# Mutating a minibinder against a DUF600 domain-containing protein

The target is a DUF600 domain-containing protein from Eubacteriales, and the sequence used here may be just one domain of it.

Target sequence: MYNITQEMKNKIQEMDEKIFKQWDYLKKAIPRIIHWSKKNNCKIYNIECVAQFGMSVDIYIFYKTDKELNIYKESNIIDLTKEAVMNILTEIGYVEEFNDKVRFSFDSDENVQRKYLGNYGLRLHDD

Starting binder, a three-helix design of 64 residues: SEEEKAEEVLDLLREKAREEGIDPEEVVSFFKEVAEKRAKYTSEAVSKLVIYSQLLKEFIALMN

Co-folded model of the target and the binder:
């Protein structure tokens, strides 16, 4: 009888290799994204990327304050930021190797401090 | 607590493994191994809780 547990382990290990390659790209992208945000006066306080099943990625962008977040949500800055991220992922080769499946989330550090006592891991889990 | 939430995720994993006829503790042991490896490679914010939740989703998808 074939060992279903070993087949499962093999597939998860194959996913690890792909996730690690995704992360290699994301580590290169993050400094470029942050630089773009400073240059365009919409400074990102923290950015976290989580590789997801199906080779998509969740990109969490945190501005420092609720005020900044609300101002940016009421303007075209959110759309410009998404466009900049996708341009960067395309430029470094990520989109060609994987895909353009990105889920964006925008929040503030103030909210993380208030609701999660500064624990970003809990914030990412709660999404 | 974060630890309590992580155990809840591992309990869901045990339940899914039982449904599939797989030894729950063998799956949990393997997921802990994988989570250690992923945690070293990713951002500190991508905690073991986040990783266990990812692995549960991956496991469910692989079994479906």
């Amino acid at each position: 009888m074939y060992n279903i547990t070993q087949e499962m382990k093999n597939k998860i290990q194959e996913m690890d290799e792909k996730i690690f390659k995704q992360w290699d790209y994301l580590k290169k992208a993050i400094p470029r994204i942050i630089h773009w945000s400073k240059k365009n006066n919409c400074k990102i306080y923290n950015i976290e990327c989580v590789a997801q099943f199906g080779m998509s990625v969740d990109i969490y962008i945190f501005y420092k304050t609720d005020k900044e977040l609300n101002i940016y949500k009421e303007s075209n800055i959110i759309d410009l930021t998404k466009e900049a991220v996708m341009n960067i992922l395309t430029e470094i080769g990520y989109v060609e190797e994987f895909n353009d499946k990105v889920r964006f989330s925008f929040d503030s550090d103030e909210n993380v401090q208030r609701k999660y006592l500064g624990n970003y891991g809990l914030r990412l889990h709660d999404d | 607590s974060e630890e309590e939430k992580a155990e809840e995720v591992l309990d869901l994993l045990r339940e899914k493994a039982r449904e599939e006829g797989i030894d729950p503790e063998e799956v949990v042991s393997f997921f802990k191994e994988v989570a250690e490896k992923r945690a070293k490679y990713t951002s500190e914010a991508v905690s073991k809780l986040v990783i266990y939740s990812q692995l549960l989703k991956e496991f469910i998808a692989l079994m479906n």

The site includes a target helix with exposed hydrophobic residues (Met8, Ile12, Met15, Phe20, Trp23), a strand region from Glu48 to Phe53, and a patch from Asn119 to His125. All structures here are computed, and every verdict on binding is a prediction from a modelled interface, never a measurement.

Each candidate is built on the best design so far, called the template, and compared with it. Mutations always refer to the binder.

## E26D + F30Y

In the binder's second helix, Glu26 touches target Thr5 and forms a salt bridge with Lys9, while Phe30 rests on target Met8, Lys9 and Ile12. Carrying both mutations, the binder is predicted to attach more firmly, and this candidate becomes the template.

Asp26 now meets target Asn3 and hydrogen-bonds to the Ile4 backbone. Tyr30 contacts target Ile4, Lys9 and Ile12 and hydrogen-bonds to the Lys9 backbone. These bonds may outweigh the lost salt bridge, though neither mutation can be credited alone.

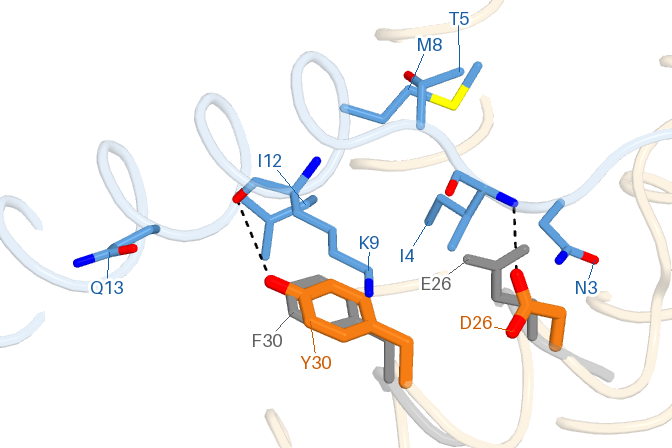
F30Y and E26D near target Asn3, Ile4, Lys9 and Ile12, with old side chains gray, new ones orange and target residues blue. Each close-up shows one of several predicted models, with close polar atoms joined by dashes; the text follows the consensus of the predictions, so the two can differ.

## P24L + Y41W

At opposite ends of the second helix, Pro24 touches target Met1, and Tyr41 lies against target Phe20 and Trp23 while hydrogen-bonding to Asp24. With these mutations, the predicted association deteriorates sharply.

No reliable pose emerges. Losing proline may loosen the start of the helix, or tryptophan may fit poorly.

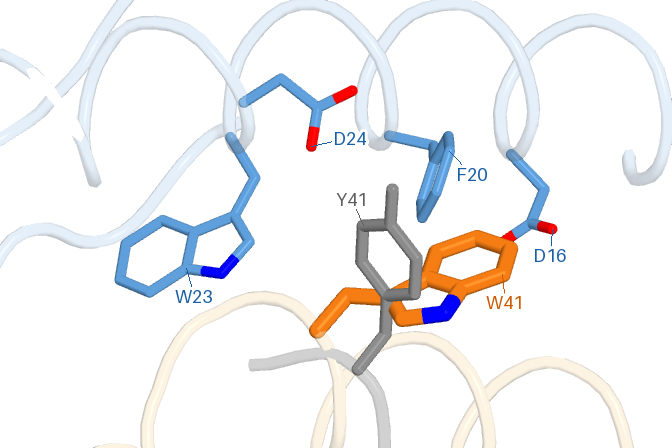
Y41W beside target Phe20, Trp23 and Asp24.

## I22V + D26E + Y30L + T42S

Ile22, in the first loop, contacts target Tyr2, Ile4 and Met8. Asp26 and Tyr30 hold their backbone bonds, and Thr42 touches target Trp23. The computed effect on binding is strongly detrimental.

Val22 reaches only target Ile4, and neither Glu26 nor Leu30 keeps its hydrogen bond. Binder Gly21 and Asp23 also lose their backbone pairing with target Tyr2, suggesting a weaker grip on the target's N-terminus.

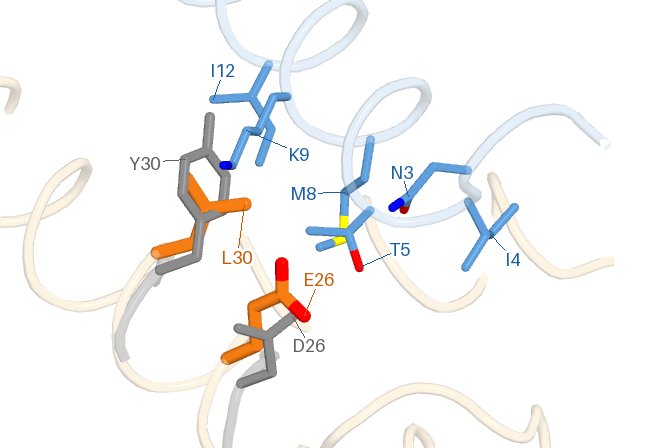
Y30L and D26E near target Asn3, Ile4, Lys9 and Ile12.

## G21Q + Y41D

Gly21 pairs backbone to backbone with target Tyr2, and Tyr41 covers target Phe20 and Trp23. After these mutations, the binder is expected to show a large loss in affinity relative to the template.

The pose changes, and neither new residue keeps a stable contact. The loop may need glycine's flexibility, and Asp41 could be repelled by target Asp24.

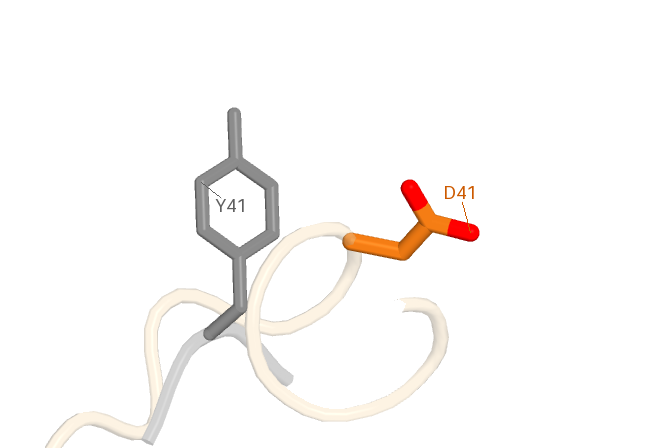
Y41D, with the old binder laid onto the new pose and no target residue close enough to draw.

## R38E + V46P

Arg38, in the second helix, forms a salt bridge with target Asp16 and leans on Phe20. Val46, in the second loop, grazes target Cys49, Val50 and Leu124. Carrying this pair, the binder is predicted to attach far less firmly.

The model cannot place it with confidence. Glutamate opposite target Asp16 would turn attraction into repulsion, and proline may distort the loop.

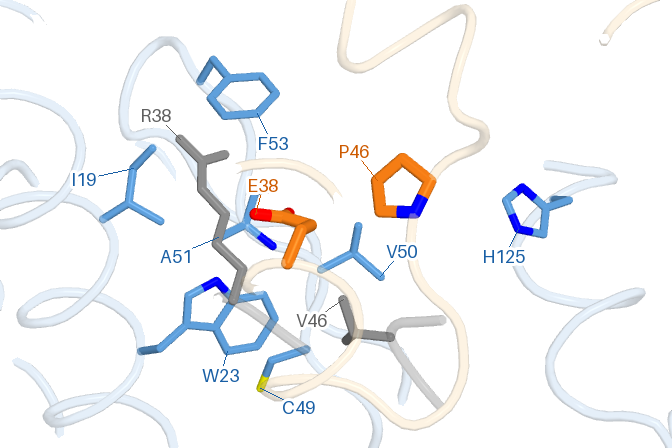
R38E and V46P near target Ile19, Trp23, Cys49 and Val50.

## D26E + A39E + T42S + Q54A

Asp26 bonds to the backbone of target Ile4, and Gln54, in the third helix, to that of Ala51. Thr42 touches target Trp23, while Ala39 has no lasting contact. With these mutations, the modelled association becomes much weaker.

Glu26 keeps its bond, but Ala54 cannot, Ser42 only brushes target Trp23, and Tyr30 loses its hydrogen bond. Several small losses may be adding up.

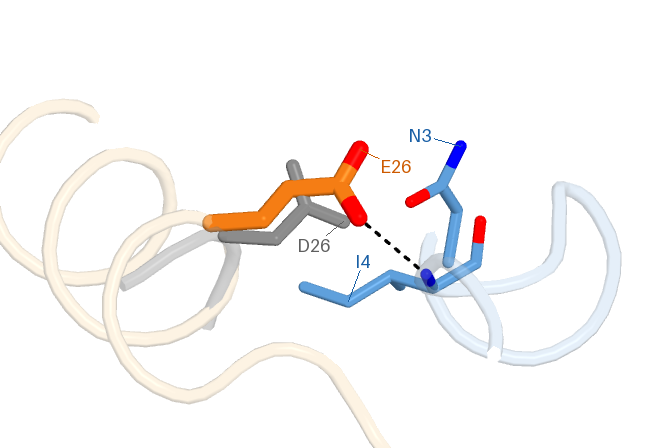
D26E beside target Asn3 and Ile4.

## K5L + R38Y

Lys5, in the first helix, rests on target Leu122, and Arg38 pairs with target Asp16. The predicted effect on binding is severely unfavorable.

Again there is no trustworthy pose. Tyrosine cannot replace the salt bridge, a plausible cause, although K5L may contribute.

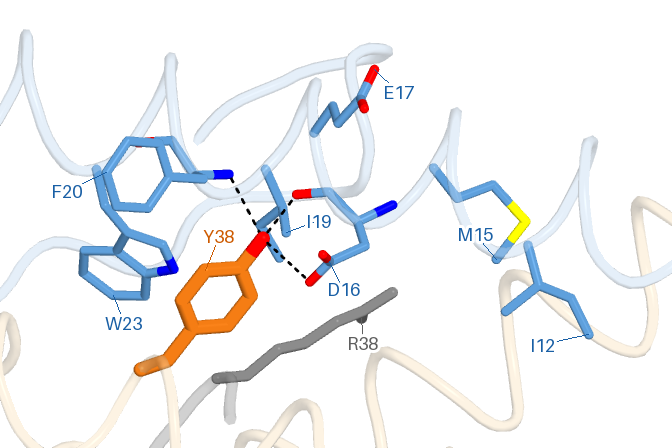
R38Y near target Asp16, Ile19 and Phe20.

## E2K + P24A + Y41V + L49F

Glu2 hydrogen-bonds to target Asn119 and touches Leu122. Pro24 meets target Met1, Tyr41 covers Phe20 and Trp23, and Leu49 meets His125. After these mutations, the binder is expected to lose affinity.

Lys2 drops the hydrogen bond and Ala24 loses contact. Val41 keeps target Phe20 and gains a backbone bond to Lys27, but gives up Trp23 and Asp24. Phe49 still touches target His125. The interface probably suffers from thinning in several places.

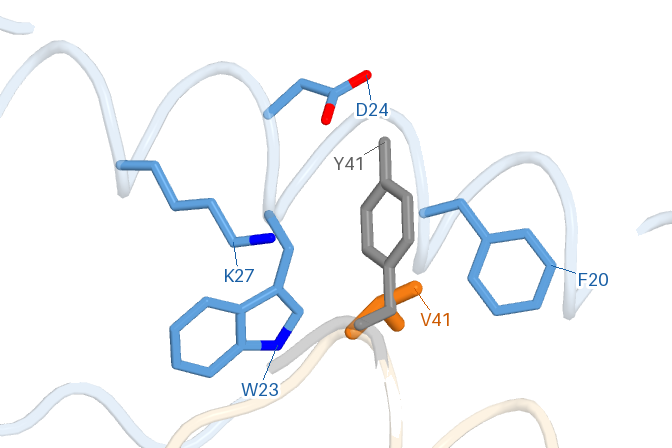
Y41V near target Phe20, Trp23, Asp24 and Lys27.

## I22M + D26L + L62Q + M63Y

Ile22 and Asp26 hold the target's N-terminal segment. Near the binder's C-terminus, Leu62 contacts target Lys11 and Ile12, and Met63 contacts Met8. Carrying these mutations, the binder is predicted to attach much less firmly.

Met22 keeps only target Ile4, Leu26 makes no stable contact, and the backbone pairing with target Tyr2 disappears. Polar Gln62 leaves target Ile12. A new bond from Tyr63 to the target Met8 backbone apparently cannot compensate.

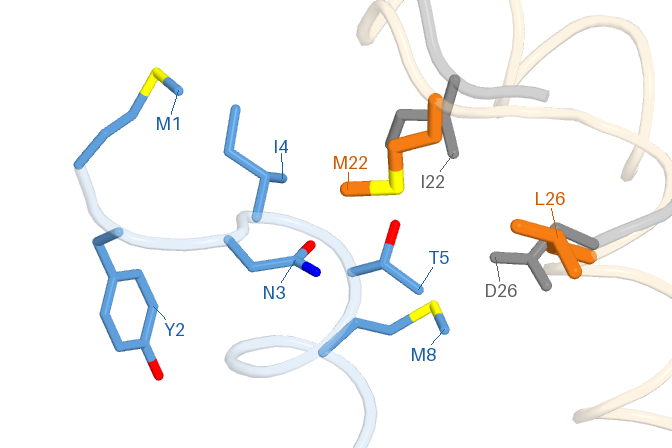
I22M and D26L beside target Tyr2, Asn3, Ile4 and Met8.

## G21F + V50P + K57R + L62G

Gly21 pairs with target Tyr2. Along the third helix, Val50 sits on target Leu124 and His125, Lys57 grazes Gln52, and Leu62 contacts Lys11 and Ile12. With these mutations, the computed association worsens greatly.

No convincing complex forms. Proline and glycine both tend to destabilize helices, so the binder's fold may be at fault.

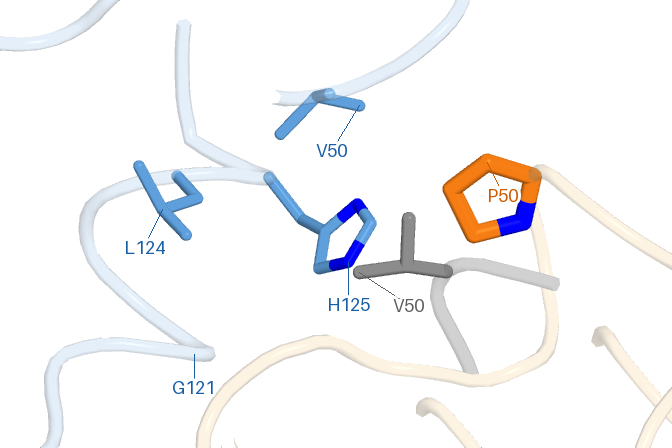
V50P near target Gly121, Leu124 and His125.

## K5F + Y30F + A45P + L49F

Lys5 touches target Leu122, Ala45 touches Glu48, and Leu49 touches His125. Tyr30 bonds to the backbone of target Lys9. The modelled effect on binding is very damaging.

The pose is too uncertain for contacts to explain this. Tyr30's hydroxyl is gone, but added bulk or a stiffer loop could also matter.

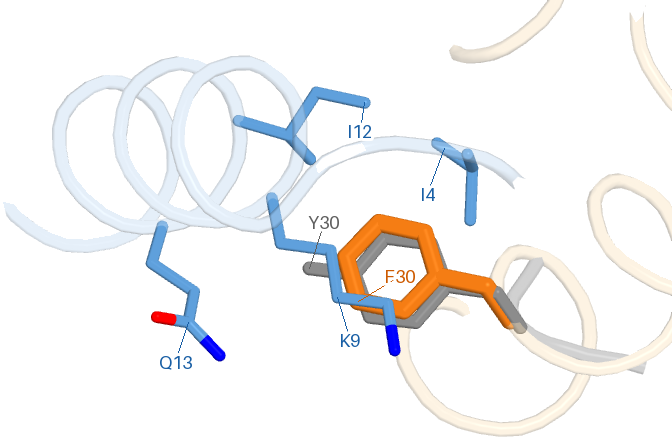
Y30F near target Ile4, Lys9 and Ile12.

## E2Y + I22V + T42L + S47R

Glu2 bonds to target Asn119, Ile22 contacts Tyr2, Ile4 and Met8, Thr42 touches Trp23, and Ser47 skims Gly121. After these mutations, predicted affinity falls far below the template's.

Without a dependable pose, the cause stays open. I22V has now appeared in two poor candidates, though never alone.

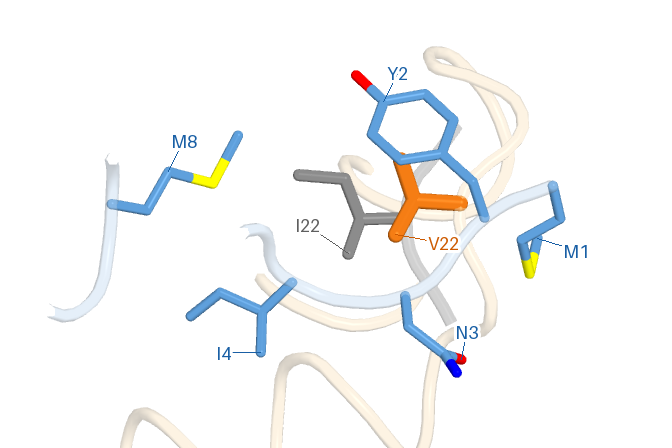
I22V near target Tyr2, Ile4 and Met8, with the variant laid onto the earlier design's pose.

## I22F + R38H

Ile22 nestles against the target's N-terminal segment, and Arg38 forms the salt bridge with target Asp16. Carrying this pair, the binder is expected to attach less firmly.

Phe22 adds target Asn3 to its contacts, and His38 hydrogen-bonds to target Asp16 while touching Ile19 and Phe20. However, the salt bridge and Tyr30's hydrogen bond are lost, and extra packing apparently does not make up for them.

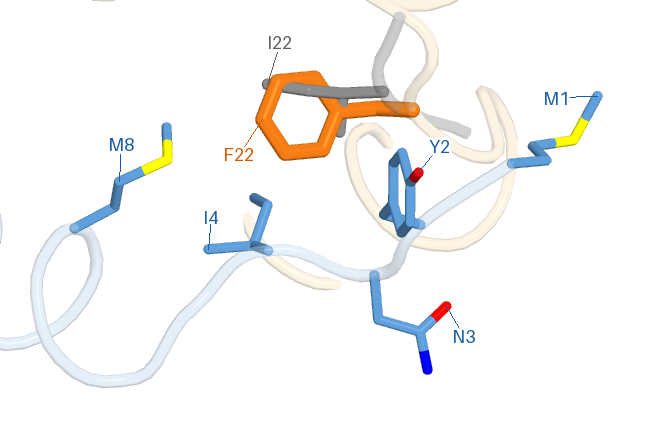
I22F beside target Tyr2, Asn3, Ile4 and Met8.

## D23N + E44P + S53A + I60K

Asp23, in the first loop, touches target Met1 and pairs with the Tyr2 backbone. Ser53 hydrogen-bonds to target His125, while Glu44 and Ile60 make no stable contact. With these mutations, the predicted association improves, and this candidate becomes the template.

Asn23 keeps the old contacts and adds a hydrogen bond to target Asn3, which suits an amide able to both donate and accept. Ala53 gives up its bond, while binder Gln54 gains one to target Gln52. Pro44 and Lys60 stay off the interface, so any help from them is probably indirect.

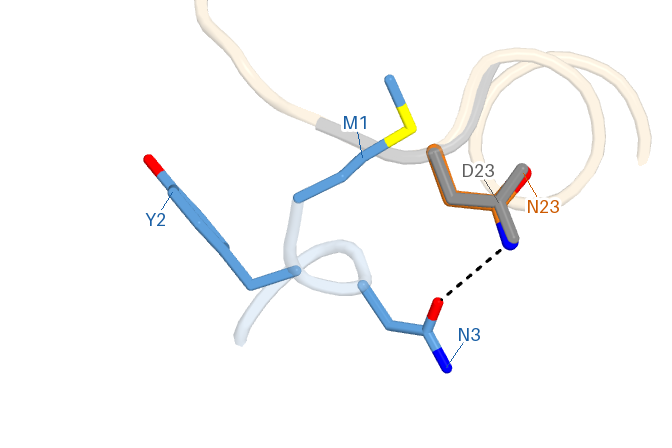
D23N beside target Met1, Tyr2 and Asn3.

## E20K + F31M + Y41K + M63L

Glu20 grazes target Tyr2, Phe31 rests on Ile12, and Met63 on Met8. Tyr41 contacts target Phe20, Trp23 and Asp24. The computed effect on binding is roughly neutral, so the template stays.

Met31 and Leu63 preserve the hydrophobic contacts. Lys41 still lies on target Phe20 and keeps a backbone bond to Trp23, suggesting that a long aliphatic chain can stand in for the ring.

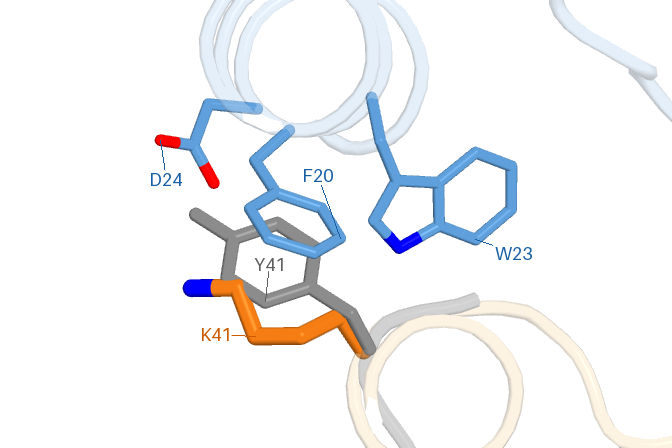
Y41K near target Phe20, Trp23 and Asp24.

## E20K + D26E + L49F + E58Y

Glu20 brushes target Tyr2, Asp26 bonds to the Ile4 backbone, Leu49 touches His125, and Glu58 lies on Met15 and Phe53. After these mutations, the binder is predicted to show a large drop in affinity.

Glu26 keeps its bond, Phe49 adds target Leu122, and Tyr58 adds target Ile12 and a bond to the Lys11 backbone. Asn23 loses its bond to target Asn3, but the contacts hardly explain so large a decline.

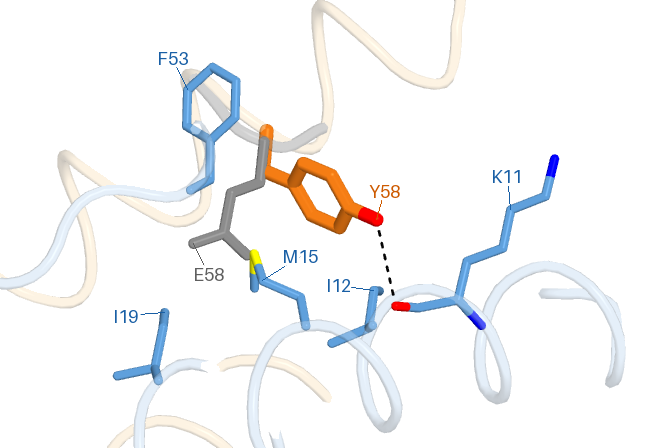
E58Y near target Lys11, Ile12, Met15 and Phe53.

## F31M + A39E

Phe31 rests on target Ile12, and Ala39 has no steady partner. Carrying these mutations, the binder is expected to attach about as firmly, and the template is kept.

Met31 again covers target Ile12 and Glu39 stays out of contact, so both positions appear tolerant.

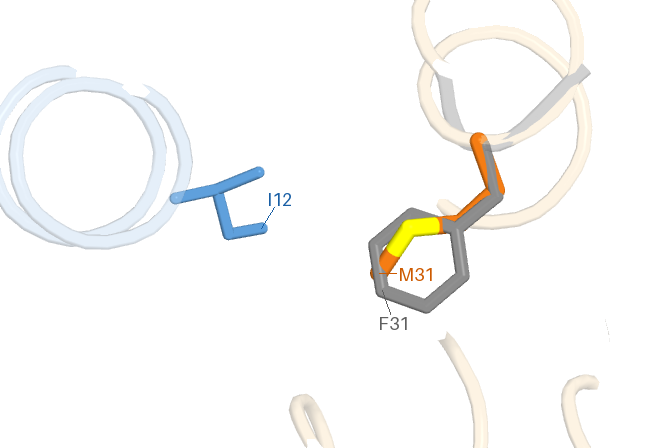
F31M beside target Ile12.

## N23D + Y30F

Asn23 hydrogen-bonds to target Asn3. Tyr30 contacts target Ile4, Lys9 and Ile12, though without a hydrogen bond in this template. With both reverted to their starting residues, the predicted association deteriorates.

Phe30 keeps the same contacts, whereas Asp23 loses the bond to target Asn3. That points toward position 23, without excluding a role for the tyrosine hydroxyl.

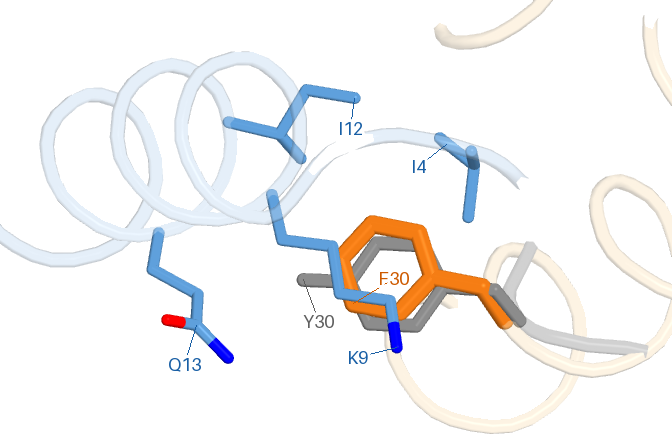
Y30F beside target Ile4, Lys9 and Ile12.

## The best design

The best design carries D23N + E26D + F30Y + E44P + S53A + I60K. It is predicted to bind far better than the start, with a confidently modelled interface.

Final sequence: SEEEKAEEVLDLLREKAREEGINPEDVVSYFKEVAEKRAKYTSPAVSKLVIYAQLLKEFKALMN

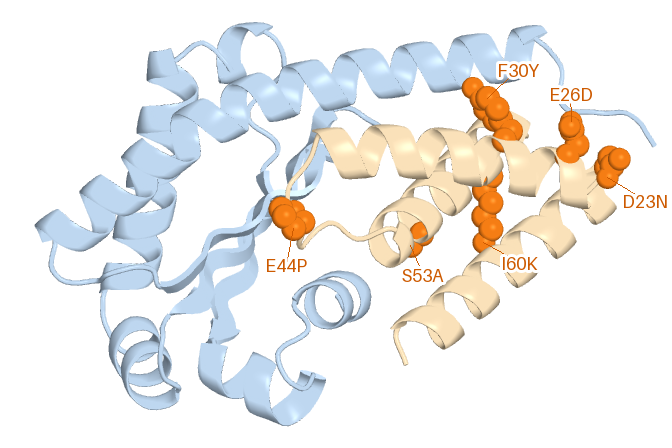
The final complex, with the target pale blue, the binder pale orange and side chains that differ from the start as orange spheres.

## What this target wants from a binder

The predictions favor a close hold on the target's N-terminus: binder Gly21 and Ile22 against Tyr2, Asn23 bonding to Asn3, and the short Asp26 bonding to the Ile4 backbone. Along the target helix they favor tyrosine at binder position 30, hydrophobic side chains at 31, 34, 62 and 63, and Arg38 opposite target Asp16. Position 41 appears to accept tyrosine or lysine against target Phe20. Binder Leu49 and Val50 cover the patch around target His125, and Gln54 supplies hydrogen bonds to the strand.

The predictions disfavor replacing Gly21, Ile22, Asp26 or Arg38, putting an acid opposite target Asp16 or Asp24, and placing proline or glycine within the third helix. Added aromatic bulk can create contacts without improving predicted binding. Because mutations always came in groups, these preferences are inferences from combinations.